# Designing a minibinder for an SRPBCC family protein

How does a small protein grip a surface that is both oily and charged? This site on an SRPBCC family protein from Chloroflexota mixes leucines, phenylalanines and a tryptophan with several arginines, mostly on loops and helices. A binder has to shield the nonpolar groups from water without leaving charges or backbone groups short of partners. All structures and binding outcomes here are computed, not measured.

Target sequence, possibly a single domain: MPEIIVSQTINRPVFDVFPMFTQVEKLEQWQPDLQAAHQTDDRLRVGVMVTYVRNTRALGWQLDLNADIVDYVPNRLIGYKGIIGRFPTSGRIEFESSGSSTTVTEIINVRMGFLFGLFSPLVKRALTRRTQNALNNLKMMME

Starting binder, 83 residues: MLELSPKLHKEGNKTILEVYVKDPDDDDNDETLLLTVEKDEDGIDATFILDVESLRVLNEDGEIVEMTKEKFKEFVKDVMKLL

Folding the sequences together gives this model.
């Protein structure tokens, strides 16, 4: 699957925006499908593991992202590598400061195996839409 | 060799994925429904329409891969979680 790249500009300084991605209680406020999140340490850094449980129902189905933080530069970069559902995944969240504004760019890779070409366009479209919707929610909440 | 053609739509509260098969060498463009997968708040259910034991599909590298219908069904249900 080609990389998914989603970007949004938020009219807030990076020191206001970055914590919205690193603090569990903040993530729950703007991520529409997030049910629970756990970290092995309250401060993100390389080597911290995160588990994000996503779904919309108690009785239905559940989608888990289990990831290691593999890159961490405060106010600049969060990189992770793990598994979403059954699929290997990796990603980066890049923060670019421009005065009183921050541009957040999320870059996501999902490895779907040998059936990649069959479902890849649908998955790319769905994940692009969900990620963009989440960033739009954050922008609206913070502005 | 048969091509698979996934089609996604919504019907009320449900997200529906229909996987069709088509012979790429057949110019009449007939598609046959192989599998329907429905996702809603209660779960993800997949039902084979064609009675097959296994599937031979062409991967992204042009290689033929064979899998059981059960393995294919579980894979598609997991893909549906991303949709």
């Amino acid at each position: 699957m080609p990389e998914i790249i989603v970007s949004q500009t938020i009219n807030r300084p990076v020191f206001d925006v970055f914590p919205m991605f690193t603090q569990v209680e903040k993530l729950e406020q703007w991520q529409p499908d997030l049910q629970a999140a756990h970290q092995t340490d309250d401060r993100l850094r390389v080597g911290v593991m995160v588990t994000y449980v996503r779904n919309t129902r108690a009785l239905g189905w559940q989608l888990d992202l289990n990831a290691d933080i593999v890159d961490y530069v405060p106010n600049r970069l969060i990189g992770y590598k793990g598994i979403i559902g059954r699929f290997p995944t990796s990603g980066r969240i890049e923060f670019e400061s421009s005065g009183s504004s921050t541009t957040v760019t999320e870059i996501i890779n999902v490895r779907m195996g040998f059936l990649f070409g069959l479902f890849s366009p649908l998955v790319k479209r769905a994940l692009t839409r969900r990620t963009q919707n989440a960033l739009n929610n954050l922008k609206m909440m913070m502005e | 060799m048969l091509e698979l053609s996934p089609k996604l739509h919504k019907e009320g509260n449900k997200t529906i994925l229909e996987v069709y098969v088509k012979d790429p060498d057949d110019d009449d463009n007939d598609e046959t429904l192989l599998l329907t997968v429905e996702k809603d708040e209660d779960g993800i259910d997949a039902t084979f329409i064609l009675d097959v034991e296994s599937l031979r599909v062409l991967n992204e590298d042009g290689e033929i891969v064979e899998m059981t219908k059960e393995k294919f069904k579980e894979f598609v249900k997991d893909v549906m979680k991303l949709l």

Each variant is compared with its parent, the best design up to that point.

## 1. D78E+V79A+L82K

Does D78E+V79A+L82K improve binding over the starting design?

Result: No, predicted binding declines sharply, and the variant cannot be placed reliably on the target. In the parent's helix, D78 forms a salt bridge with target R86, V79 meets target F87, M112 and F119, and L82 nestles among target L63, I84, F87 and V123. Shrinking the valine and putting a charge in that oily cluster could both be costly, but their effects are not separated. The parent stays.

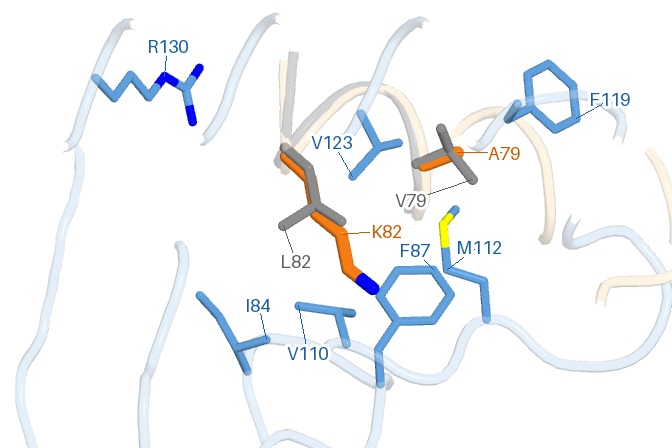
L82K and V79A laid onto the parent's pose near target I84, F87, M112 and V123, with old side chains gray, new ones orange and target residues blue. Dashes in these pictures mark polar contacts in a single prediction; the description keeps to bonds found in a majority of the models.

## 2. D40S+G43Q

How does D40S+G43Q affect recognition of the target?

Result: Predicted recognition is essentially the same. Binder position 40 hydrogen-bonds to target W61 through its backbone, which serine does just as aspartate did. Binder position 43 only grazes the target loop as either glycine or glutamine. Neither mutation is kept.

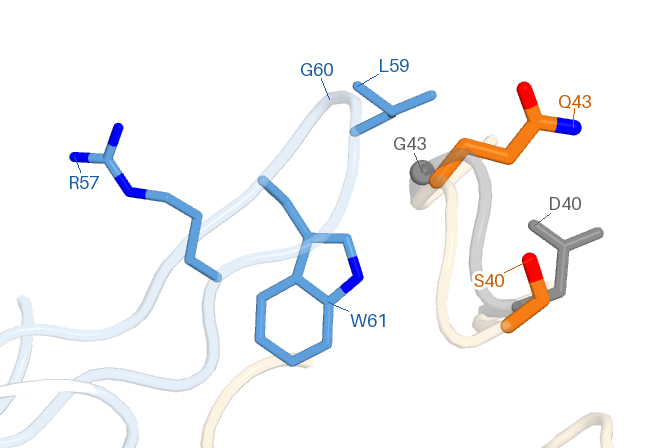
D40S and G43Q beside target R57, L59, G60 and W61.

## 3. V65H+E74D

If we introduce V65H+E74D, should the binder improve?

Result: Yes, improvement is expected, and this variant becomes the parent. Binder position 65 has no lasting target contact before or after, and position 74 stays acidic and at the fringe of target R86. The contacts do not explain the gain.

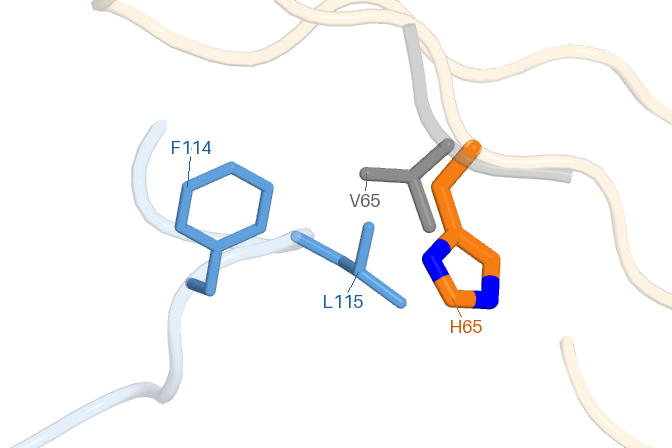
V65H with target F114 and L115.

## 4. L82Q

Does the L82Q variant hold the target more tightly?

Result: Seemingly not; its modelled grip loosens greatly, and no dependable bound arrangement emerges. This lone mutation isolates binder L82, which lies against target L63, I84, F87 and V123. Glutamine is of similar size, but its amide needs hydrogen-bond partners that these side chains cannot offer, so polarity is the likely problem. Leucine stays.

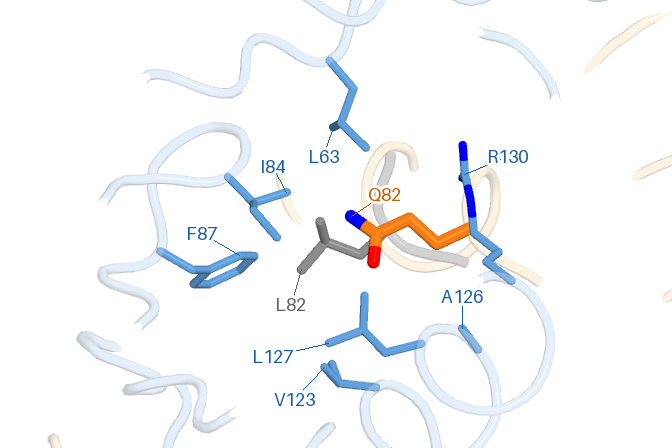
L82Q among target L63, I84, F87 and V123.

## 5. D42N+L83Q

Does D42N+L83Q make a better or a worse binder?

Result: A far worse binder is predicted, with its position on the target uncertain. The parent's D42 only skims target A58 and G60, whereas its L83 covers target L122 and V123. Losing that nonpolar cover seems the likelier cause, though the mutations come together. Both are dropped.

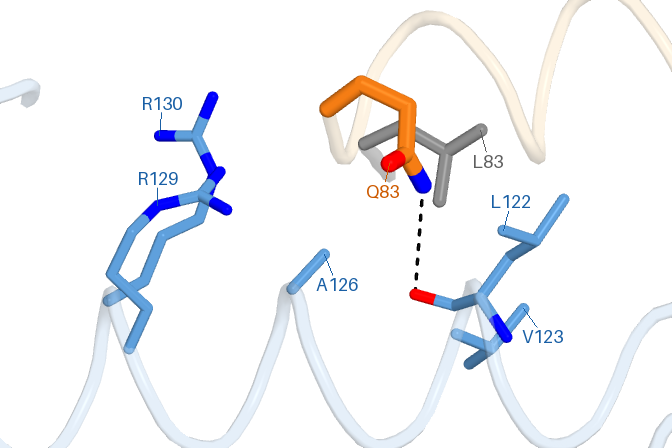
L83Q near target L122, V123, R129 and R130.

## 6. N59D+K81A

Compared with the parent, does N59D+K81A improve binding?

Result: No, computed binding declines, so the parent stays. Binder residue 59 shifts from target F114 to G113, and residue 81 leaves target W61 for L63. Target W61 also loses its contacts with binder K39 and D40, and binder F75 parts from target F119. New interactions, including a salt bridge from binder E60 to target R111, apparently do not compensate. Lysine's long hydrocarbon stem may support the tryptophan ring in a way alanine cannot.

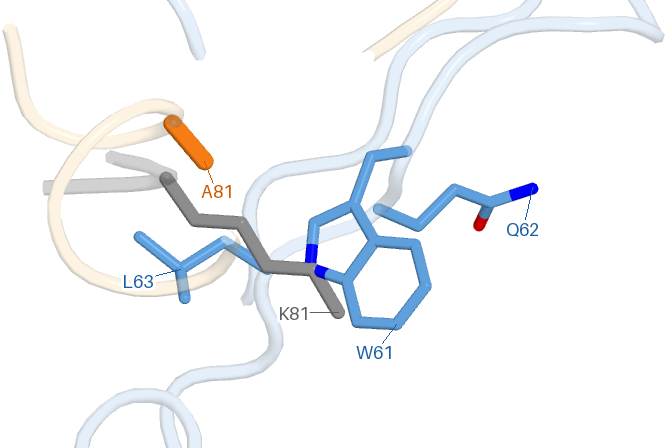
K81A beside target W61, Q62 and L63.

## 7. L8M

What does L8M do to recognition of the target?

Result: Modelled recognition looks about the same. Methionine, flexible and nonpolar, rests against target L122 as the binder's leucine did, and probably serves the same purpose. Binder K10 also comes near the similarly charged target R129, with no evident net penalty. The mutation is not carried forward.

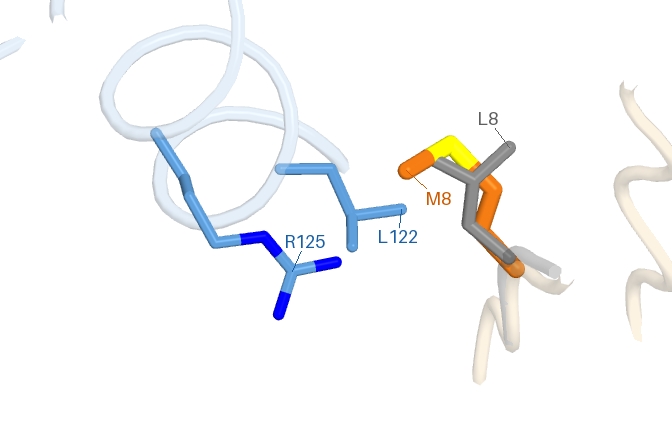
L8M with target L122 and R125.

## 8. L8F+E63D

Should we expect an improvement from L8F+E63D?

Result: No, expect a decline; the parent is retained. Binder F8 still meets target L122, and binder position 63 makes no persistent contact with either acid in place. A rigid ring may fit less comfortably than leucine or methionine, but the contacts show no clear cause.

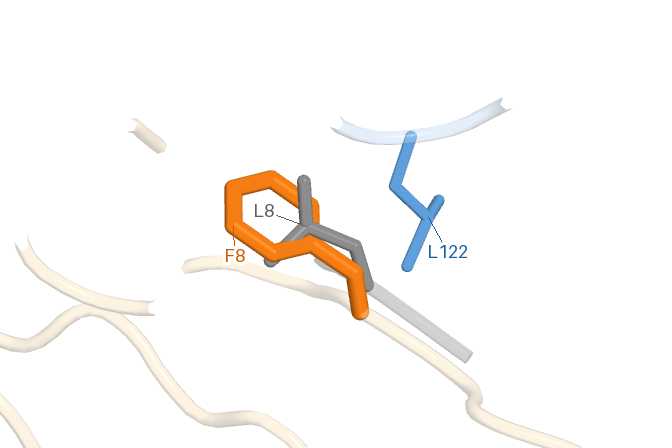
L8F beside target L122.

## 9. D42Q+L83S

Does the D42Q+L83S variant hold on more tightly?

Result: Seemingly not; its predicted grip is far looser, with no trustworthy placement. The parent's D42 is peripheral, while serine is probably too small and polar to replace its L83 against target L122 and V123. This echoes variant 5, again without isolating either position. Neither mutation is kept.

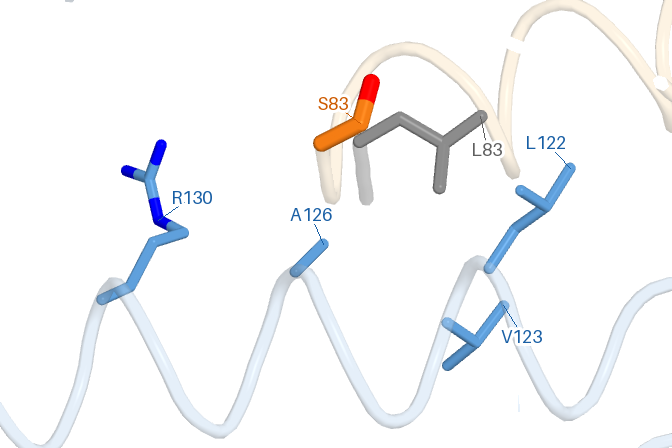
L83S near target L122, V123, A126 and R130.

## 10. E41N+D42F

Is the binder better or worse with E41N+D42F?

Result: Better, by prediction, and both mutations enter the parent. The binder's two acidic loop residues had only brushed target A58 and G60. Now binder N41 sits against target A58 and forms main-chain hydrogen bonds with target L59 and G60, while binder F42 leans on target L59. Backbone pairing and nonpolar contact plausibly work together to draw the loops close.

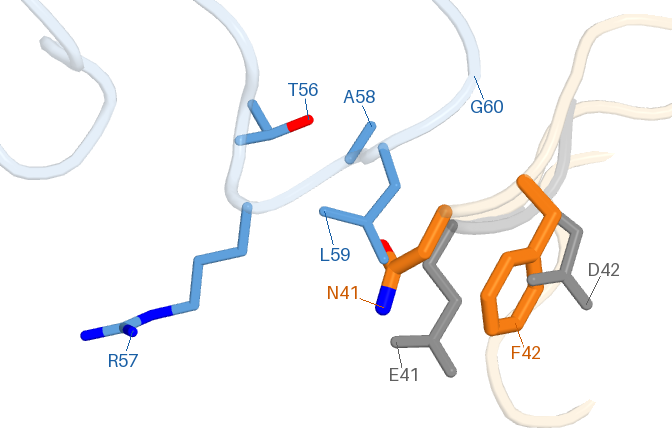
E41N and D42F along target A58, L59 and G60.

## 11. P6R

Does the P6R version bind better than its parent?

Result: Yes, predicted binding improves, and P6R is carried forward. Arginine keeps proline's contacts with target L118, F119 and L122 and adds a hydrogen bond to the backbone of target L118. Its long stem and polar tip seem to suit an oily patch with an accessible backbone. Elsewhere, binder L58 gains a hydrogen bond to the backbone of target L115, as does binder E60 to target M112 and G113, so some benefit may be indirect.

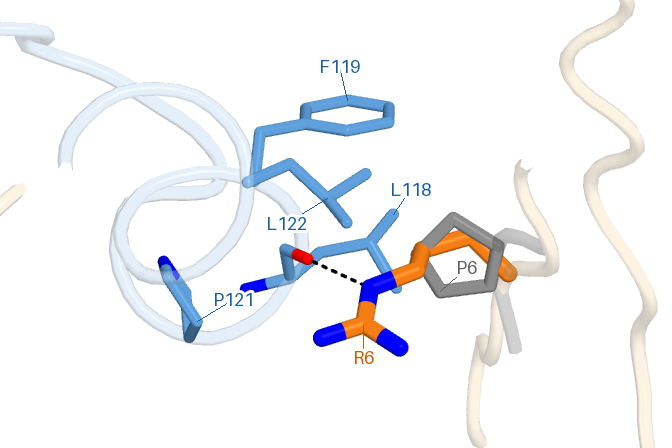
P6R with target L118, F119, P121 and L122.

## 12. F42N+K81A

How well is the target recognised after F42N+K81A?

Result: Predicted recognition suffers, and the parent stays. Binder N42 scarcely reaches target L59, and binder residue 81 trades target W61 for T56 and L63. As in variant 6, binder K39 and D40 let go of target W61; binder L58 also loses its bond to target L115. Binder K77 now meets target W61 and binder D74 pairs with target R86, seemingly too little to offset this. The repetition casts suspicion on K81A, although it is not tested alone.

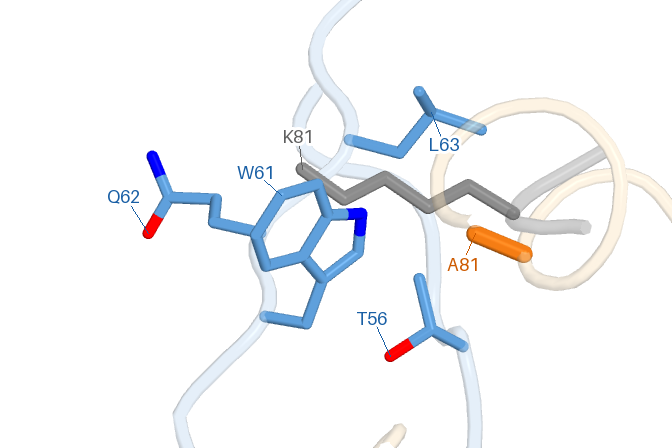
K81A near target T56, W61 and L63.

## 13. L8F+D40T

Would introducing L8F+D40T improve the binder?

Result: No, a decline is expected, and the variant is set aside. Binder F8 remains against target L122, and binder T40 preserves the backbone hydrogen bond to target W61, so the contacts leave the loss unexplained. L8F is shared with variant 8, which hints that the ring is unwelcome.

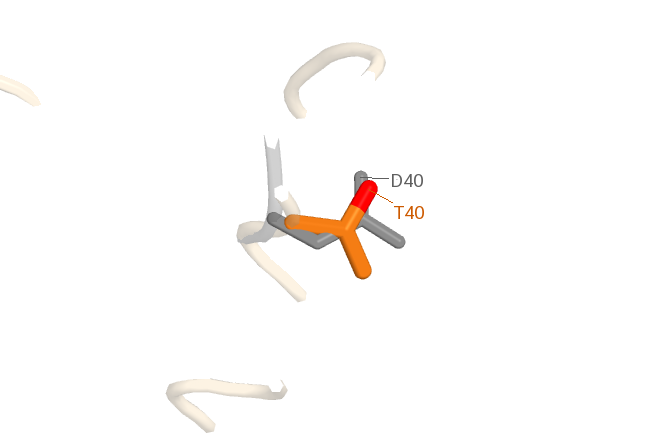
D40T, with no target residue near enough to draw.

## 14. L58G+L82Y

Does L58G+L82Y tighten the binder's hold?

Result: Seemingly not; the computed hold is much weaker, and the bound geometry is unresolved. Tyrosine brings bulk and a hydroxyl to the nonpolar niche of binder L82. Glycine may also loosen the binder strand whose backbone pairs with target L115. Either could contribute, and both are discarded.

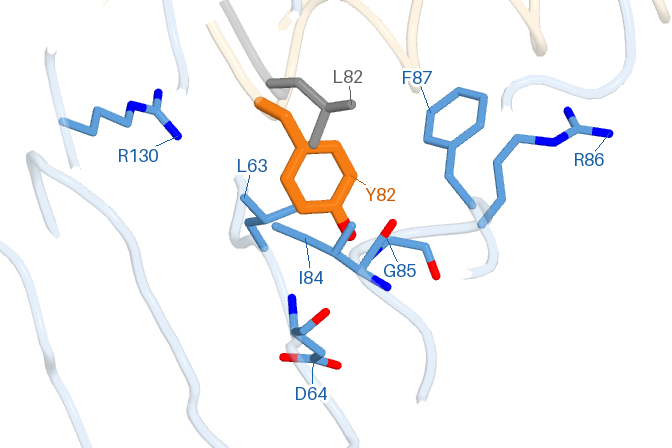
L82Y laid onto the parent's pose among target L63, I84, F87 and R130.

## 15. D40T+A46P+L58E

Does D40T+A46P+L58E give a better or a worse binder?

Result: A better binder is predicted, and it becomes the parent. Binder T40 and E58 retain the backbone hydrogen bonds to target W61 and L115, respectively, while binder position 46 still lacks a consistent target contact. Binder E60 picks up a hydrogen bond to the backbone of target G113. That may help, but no single mutation can take the credit.

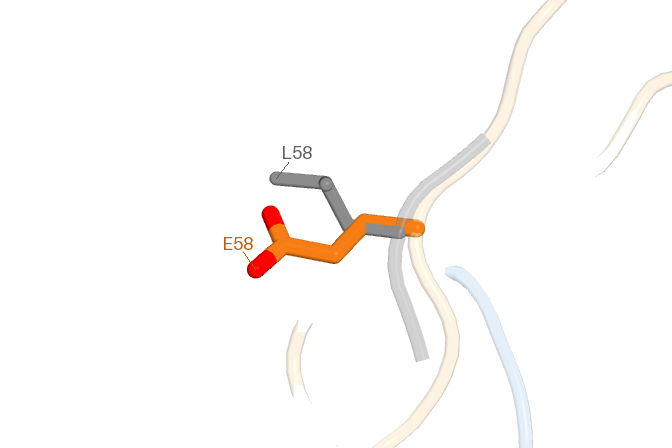
L58E, with no target residue within drawing range.

## 16. K77I+L83Q

Relative to the parent, does K77I+L83Q improve binding?

Result: No, modelled binding declines, and the parent is kept. Binder position 77 has no stable target contact either way. Binder Q83 keeps a backbone hydrogen bond to target R129 and bonds to the backbone of target L122, but gives up leucine's nonpolar contact with target L122 and V123. Binder V79 shifts from target F87 to V123, while binder T40 and L82 lose target W61 and I84, respectively. A new hydrogen bond appears a poor exchange for oily contact, although the drop is smaller than in variant 5.

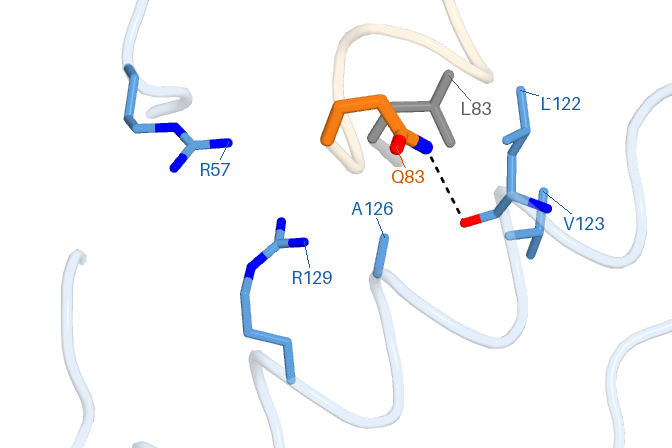
L83Q beside target L122, V123, A126 and R129.

## What does this target want from a binder?

The best design is variant 15, predicted to bind far better than the start and with a confidently modelled interface. It carries P6R+D40T+E41N+D42F+A46P+L58E+V65H+E74D.

Final sequence: MLELSRKLHKEGNKTILEVYVKDPDDDDNDETLLLTVEKTNFGIDPTFILDVESLRVENEDGEIHEMTKEKFKDFVKDVMKLL

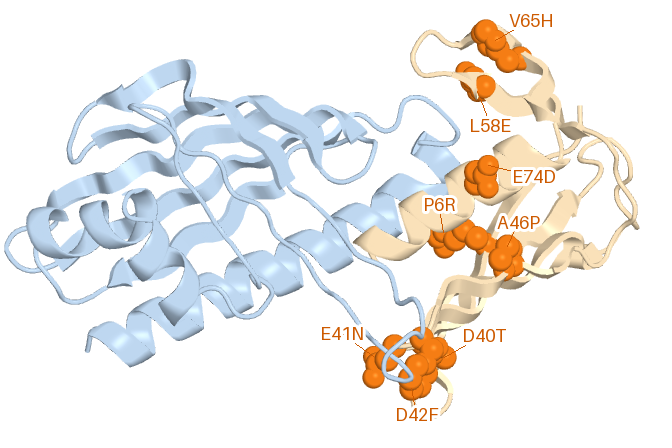
The final complex, with the target pale blue, the binder pale orange and side chains that differ from the start as orange spheres.

The predictions favor a nonpolar centre, with binder F75, V79, L82 and L83 covering target L63, I84, F87, M112, F119, L122 and V123. The clearest case is leucine at binder position 82. At the rim, binder D78 offers an acid to target R86, and binder K81 a long side chain to target W61.

They also favor hydrogen bonds to the target's backbone. Binder R6 combines one with nonpolar contact, while binder E58 and E60 engage the target loop from M112 to L115, with E60 also pairing with target R111. Binder positions 40 and 58 bond through their own backbones and accept more than one side chain. Binder N41 and F42 are favored as a pair, although their contacts are not prominent in the final complex, and binder position 8 takes leucine or methionine.

The predictions argue against polar replacements for binder L82 and L83 and, more tentatively, against alanine at binder position 81 and phenylalanine at position 8.